# Substitutions in a minibinder against a Lachnellula cupin

The target is a cupin type-2 domain-containing protein from Lachnellula, possibly one domain of it.

Target sequence: MTAKPNTSSAVHHHGEQDTIIFAKSGHGTILSNEGKTRQDLSPGDFALIPAWTEHQEANEGEEEVVWIISRSGGSPVVVNLEGWGGKMK

Starting 94-residue minibinder: MSREEMERRLREVARELERRAEENPEYRDLYRHMASLVRAWADNPDLLEREQEIPEEFIFLFMIGMGDVFRALGFDIVLVWKGGRRVRVSISRQ

Here is the predicted structure of the unmutated complex.
């Protein structure tokens, strides 16, 4: 998955699925805790986002970010929210 | 969540990790290490802002185990392996 500069995902979670995100290239950000907590990923970093955890991927930089993403379970679950703690879209 | 409630709940996480150490002899040292680290965070939250130092052979077991225990006890947690022995941890209330 490639994220263009100055873009971000919706706030979302993946239900019962755990997510592993690998930063193959570029410098990306994972936001959590109502946007108050940030984890910056450099190339080579792995993040674990457990089930039900609201988060947002962001590319605040000027270069593309290439994410490699793995989720538990057989079918992907994405629950996009109207914001942190919000209703499902 | 108040700082006092966070400290109390982190000590609850540490107790659960010690219980798992007793129940899982193969992983006893890992669980006790995790419990010791969580108690240190409860005593001094500034330590959470630092990269945690974890033996390389235990990185993924550490991340999975912490993810499981913290989620079970009502926390959100995001863990990032920075290579080598370095892990950053972000913890908040669910």
């Amino acid at each position: 998955m490639t994220a263009k500069p100055n873009t971000s995902s919706a706030v979302h979670h993946h239900g019962e699925q755990d997510t592993i995100i690998f930063a193959k290239s570029g410098h990306g950000t994972i936001l959590s805790n109502e946007g108050k907590t940030r984890q910056d990923l450099s190339p080579g970093d792995f993040a674990l986002i457990p089930a039900w955890t609201e988060h947002q991927e962001a590319n605040e930089g000027e270069e593309e970010v290439v994410w490699i993403i793995s989720r538990s379970g057989g079918s992907p679950v994405v629950v996009n929210l109207e914001g942190w703690g919000g209703k499902m879209k | 969540m108040s700082r006092e409630e966070m400290e109390r709940r982190l000590r609850e996480v540490a107790r659960e990790l010690e219980r798992r150490a007793e129940e899982n002899p193969e992983y006893r040292d890992l669980y006790r290490h995790m419990a010791s680290l969580v108690r240190a965070w409860a005593d001094n939250p500034d330590l959470l802002e630092r990269e945690q130092e974890i033996p390389e052979e235990f990185i993924f077991l550490f991340m999975i185990g912490m993810g499981d225990v913290f989620r079970a006890l009502g926390f959100d947690i995001v863990l990032v392996w920075k290579g080598g022995r370095r892990v950053r941890v972000s913890i908040s209330r669910q």

The target site centres on strand residues T37–L41 and D45–I49, bordered by loop residues N33 and P50–T53. The binder's second strand pairs with the backbone of target F46 and L48, with its third helix and third strand alongside. All structures and outcomes here are computed predictions about the interface, not measurements. Each mutant is made from, and compared with, the best design so far, called the parent.

## 1. W81R/S90A

What does W81R/S90A do to binding?

Predicted binding improves, and this mutant becomes the parent. On the binder's second strand, arginine keeps tryptophan's backbone pairing and packing with target F46. On the third, alanine loses serine's hydrogen bond to target Q39 but still rests against it. Binder R71 gains a salt bridge to target D18, and binder V78 gains packing against target Q39 and I49. Neither substitution can be credited alone.

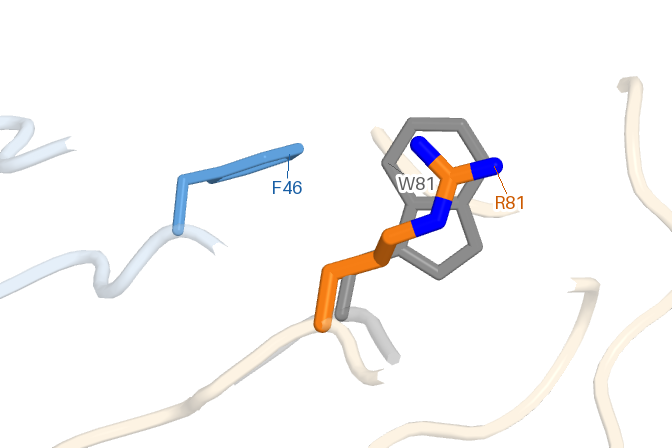
W81R beside target F46, with the old side chain gray, the new one orange and the target blue. Only one of the repeated predictions is pictured each time, with dashes for its possible hydrogen bonds; the discussion ignores those that don't recur across predictions.

## 2. I77F/A90R

Were the binder to carry I77F/A90R, how would it fare?

Likely far worse, with no reliable placement on the target. In the parent, second-strand I77 touches target P50 and third-strand A90 touches target Q39. Either larger side chain might crowd the interface.

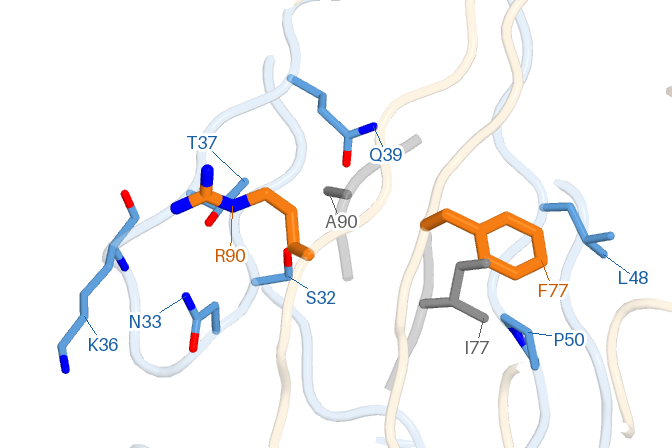
A90R and I77F overlaid on the parent's pose, near target Q39, L48 and P50.

## 3. I77A/R88E

Could I77A/R88E strengthen binding?

No, predicted binding falls sharply. Binder A77 only grazes target L48 and P50, while third-strand E88 packs against target Q39 without arginine's backbone hydrogen bond. Binder V78 and K82 also lose packing against target I49 and D45, respectively, suggesting a looser second strand.

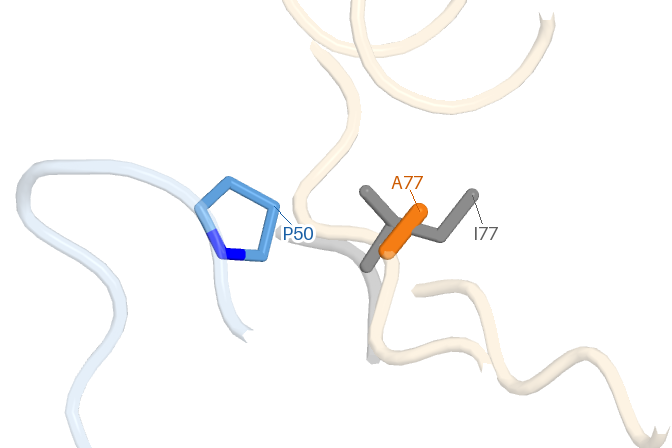
I77A beside target P50.

## 4. M63L/D76Q

Does M63L/D76Q help or hurt?

It hurts badly in the prediction, leaving the bound arrangement uncertain. The parent's third-helix M63 lies against target F46 and L48, and its second-strand D76 against target T53. Branched leucine may fit less well than flexible methionine, though glutamine could also be responsible.

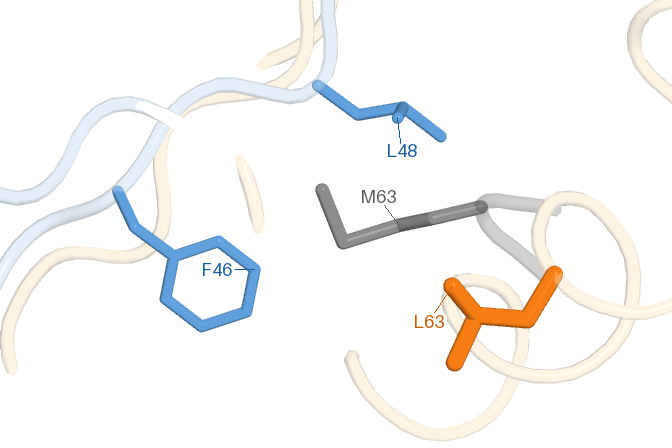
M63L overlaid on the parent's pose, near target F46 and L48.

## 5. G67Y/K82Y

Does binding go down after G67Y/K82Y?

Yes, it is predicted to drop steeply, and no dependable complex emerges. The parent's second-strand K82 forms a salt bridge with target D45 and hydrogen-bonds to the backbone of target D40. Tyrosine removes that charge, and also adds bulk in the third helix, where binder G67 just brushes target P50.

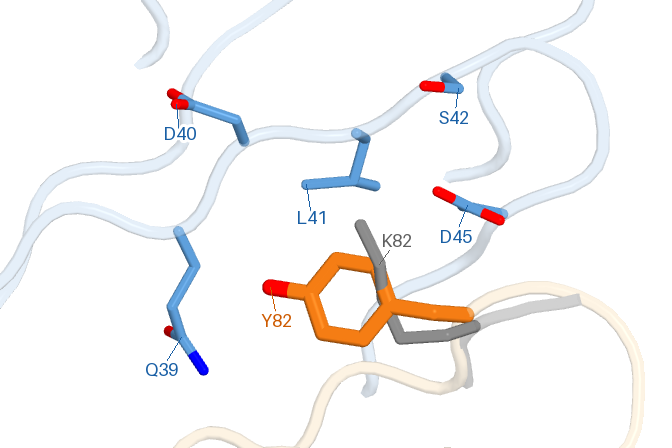
K82Y near target D40 and D45.

## 6. R15E/K82R

What is the consequence of R15E/K82R for binding?

Predicted binding is reduced. Binder position 15, in the first helix, makes no lasting target contact either way. Binder R82 keeps the hydrogen bond to target D40 and packing against D45 but loses the salt bridge, so positive charge alone may not suffice. Binder R71 also loses its bridge to target D18, and binder V78 its packing against target Q39.

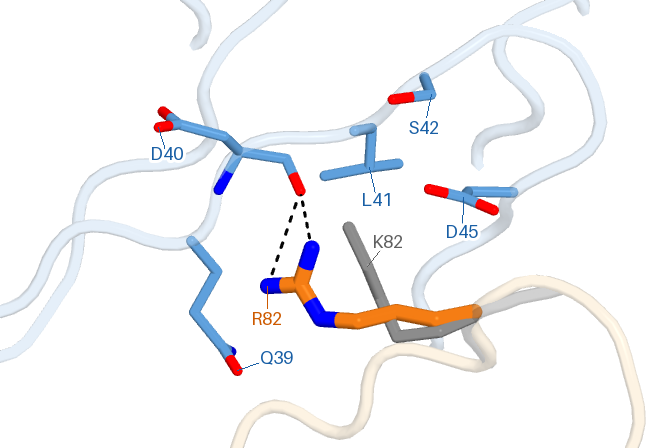
K82R near target D40 and D45.

## 7. R81I/S92E

How would a binder carrying R81I/S92E compare with the parent?

It would likely do much worse, and its position is unresolved. The parent's R81 pairs with target F46, and its third-strand S92 touches target N33. Either isoleucine's branching or glutamate's charge could disturb these contacts.

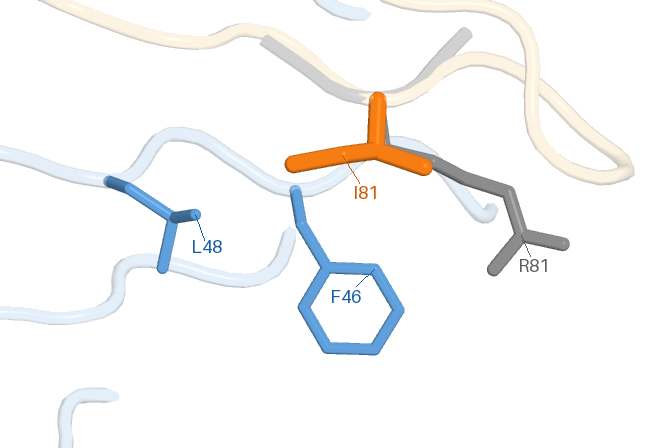
R81I near target F46 and L48.

## 8. L79A

Could L79A boost binding?

No, modelled binding is much weaker, with no trustworthy docking. Second-strand L79 in the parent pairs with the backbone of target L48. Alanine retains the same backbone groups, so leucine's hydrophobic bulk probably helps hold the strand in place.

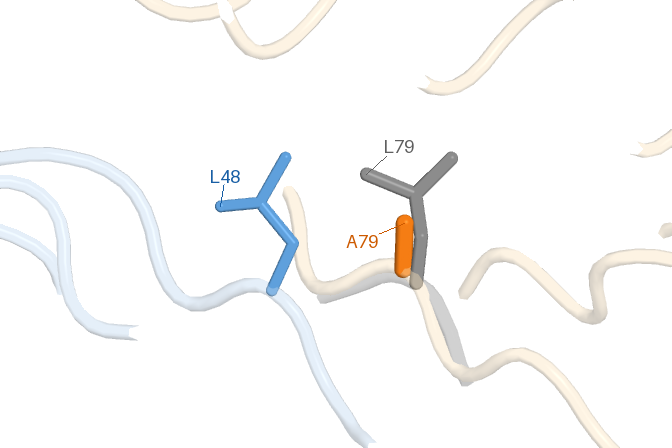
L79A beside target L48.

## 9. A40E

Is A40E a help or a hindrance?

Neither: predicted binding stays about level, and the parent is retained. Neither residue at this second-helix position contacts the target consistently. The salt bridge from binder R71 to target D18 disappears, suggesting that it is dispensable.

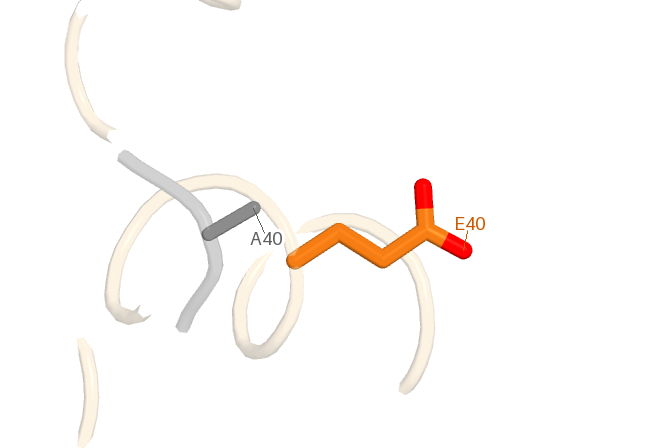
A40E, with no target residue close enough to draw.

## 10. L47S/G65S

After L47S/G65S, does binding fall?

No, it is predicted to rise, and this mutant becomes the parent. Binder positions 47, in a loop, and 65, in the third helix, lack stable target contacts before and after, so the polar serines probably act indirectly. Binder E49 now touches target T37, and binder R71 trades its bridge to target D18 for a hydrogen bond to the backbone of target A51. Binder I77 and V78 lose packing against target P50 and Q39, respectively.

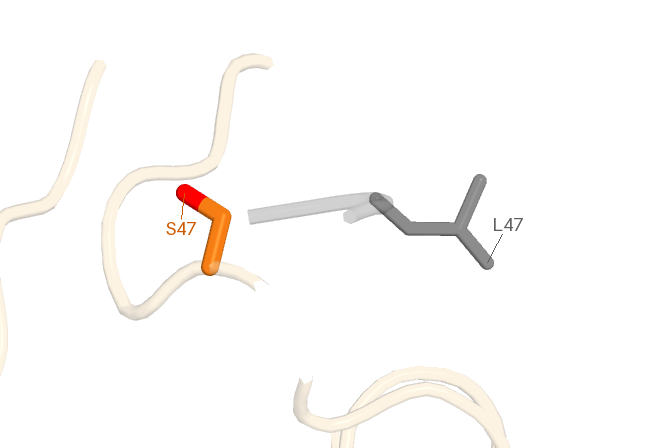
L47S with the old binder overlaid on the new pose and no target residue close enough to draw.

## 11. V80L

How does V80L affect binding?

Predicted binding is greatly reduced, and the mutant cannot be placed with confidence. The parent's second-strand V80 nestles among target Q39, L41 and A47. Leucine is also hydrophobic but longer, and may overfill this space.

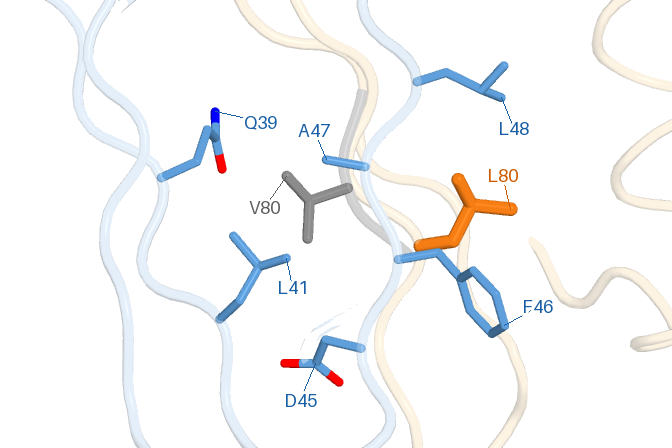
V80L among target Q39, L41 and A47.

## 12. R81I

With R81I alone, how would the binder fare?

Likely far worse, with no settled binding mode even without S92E. Tryptophan and arginine at binder position 81 both pack against target F46. Their long side chains with flat ends may cover its ring in a way that short, branched isoleucine cannot.

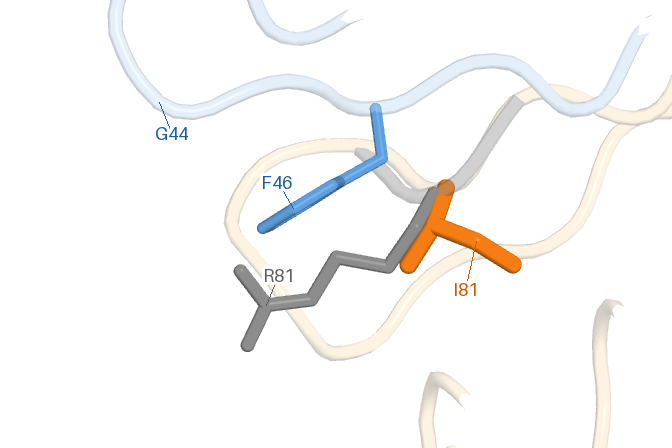
R81I near target G44 and F46.

## 13. A40E

Could A40E strengthen binding in the current parent?

Yes, predicted binding improves, and A40E is carried forward. Binder E40 still has no persistent target contact, but binder L79 gains packing against target L48. The substitution is neutral before L47S/G65S, so its effect seems to depend on background. The contacts do not explain how.

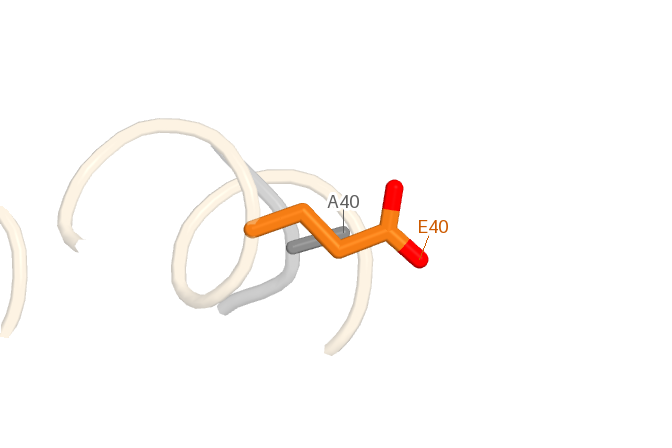
A40E, with no target residue within drawing range.

## 14. I77Y/K82M

Does I77Y/K82M help or hurt?

It hurts predicted binding severely, and no convincing complex forms. Methionine resembles lysine in shape but cannot reproduce binder K82's salt bridge to target D45. Tyrosine adds a bulky ring where binder I77 only skims target L48, P50 and T53. Either could be responsible.

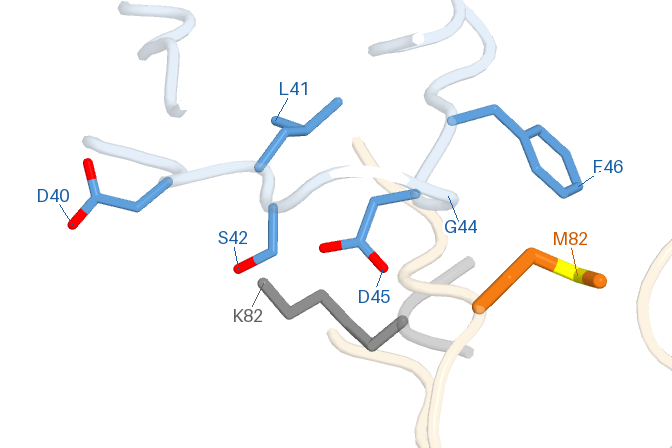
K82M near target D40 and D45.

## 15. I64Q/L79N

Does binding weaken with I64Q/L79N?

Yes, computed binding weakens greatly, and the binder's placement is doubtful. The parent's L79 pairs with and packs against target L48, which its third-helix I64 lightly touches. Polar amides probably suit this hydrophobic patch poorly.

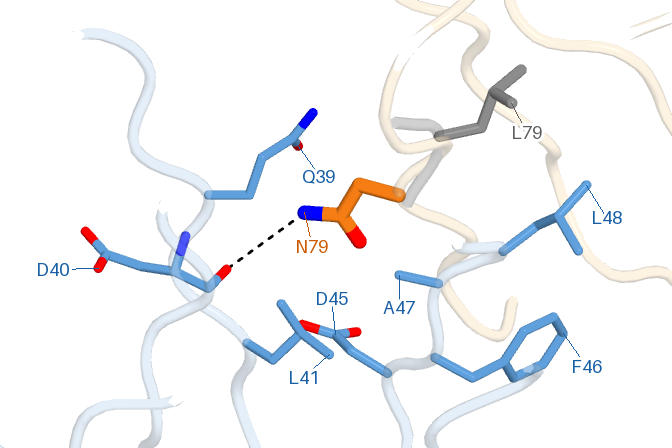
L79N near target F46, A47 and L48.

## 16. M63F

What does M63F mean for binding?

A large predicted loss, with no well-defined docking. Binder M63 lies against target F46 and L48. Phenylalanine keeps the hydrophobic character, so its wide, rigid ring is the likely difficulty.

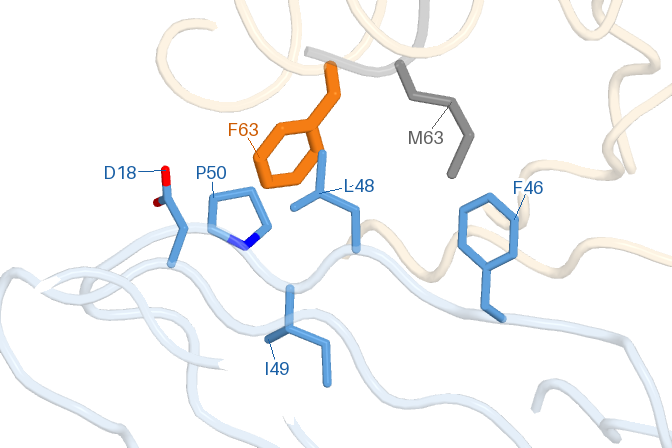
M63F overlaid on the parent's pose, near target F46 and L48.

## 17. R71K/V78A

Were the binder to carry R71K/V78A, how would it compare?

Likely far worse, with its orientation uncertain. The parent's third-helix R71 hydrogen-bonds to the backbone of target A51 and leans on target W52, while its second-strand V78 makes a backbone hydrogen bond to target Q39. Lysine lacks arginine's flat guanidinium group, and alanine favors strands less than valine does. Either may matter.

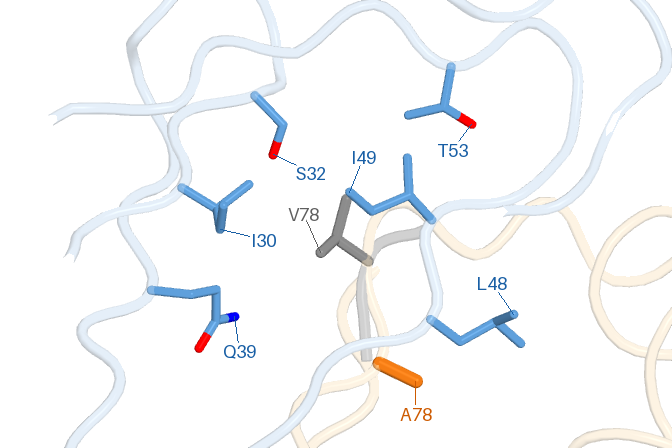
V78A near target Q39, L48 and I49.

## What the predictions favor

The best design carries W81R/S90A, L47S/G65S and A40E. It has a confidently modelled interface and is predicted to bind far better than the starting binder.

Final sequence: MSREEMERRLREVARELERRAEENPEYRDLYRHMASLVREWADNPDSLEREQEIPEEFIFLFMISMGDVFRALGFDIVLVRKGGRRVRVAISRQ

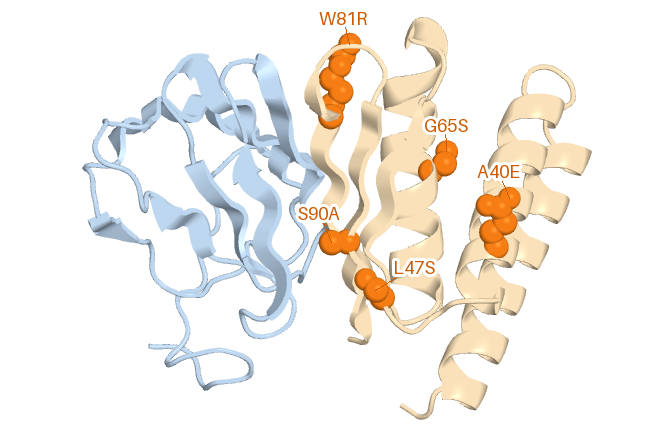
The final complex, with the target pale blue, the binder pale orange and side chains that differ from the start as orange spheres.

The predictions favor a binder strand paired with the backbone of target F46 and L48. Along it, they favor hydrophobic L79 against target L48, compact V80 among target Q39, L41 and A47, a long side chain such as R81 over target F46, and lysine at 82 for target D40 and D45. From the binder's third helix, flexible M63 covers target F46 and L48, while R71 reaches target A51 and W52. Polar substitutions outside the contact surface can help, apparently indirectly.

The clearest things to avoid in the binder are shrinking L79, lengthening V80, isoleucine at 81 and phenylalanine at 63. Replacing I77, K82 or R71 also looks unfavorable, although that evidence comes only from paired substitutions.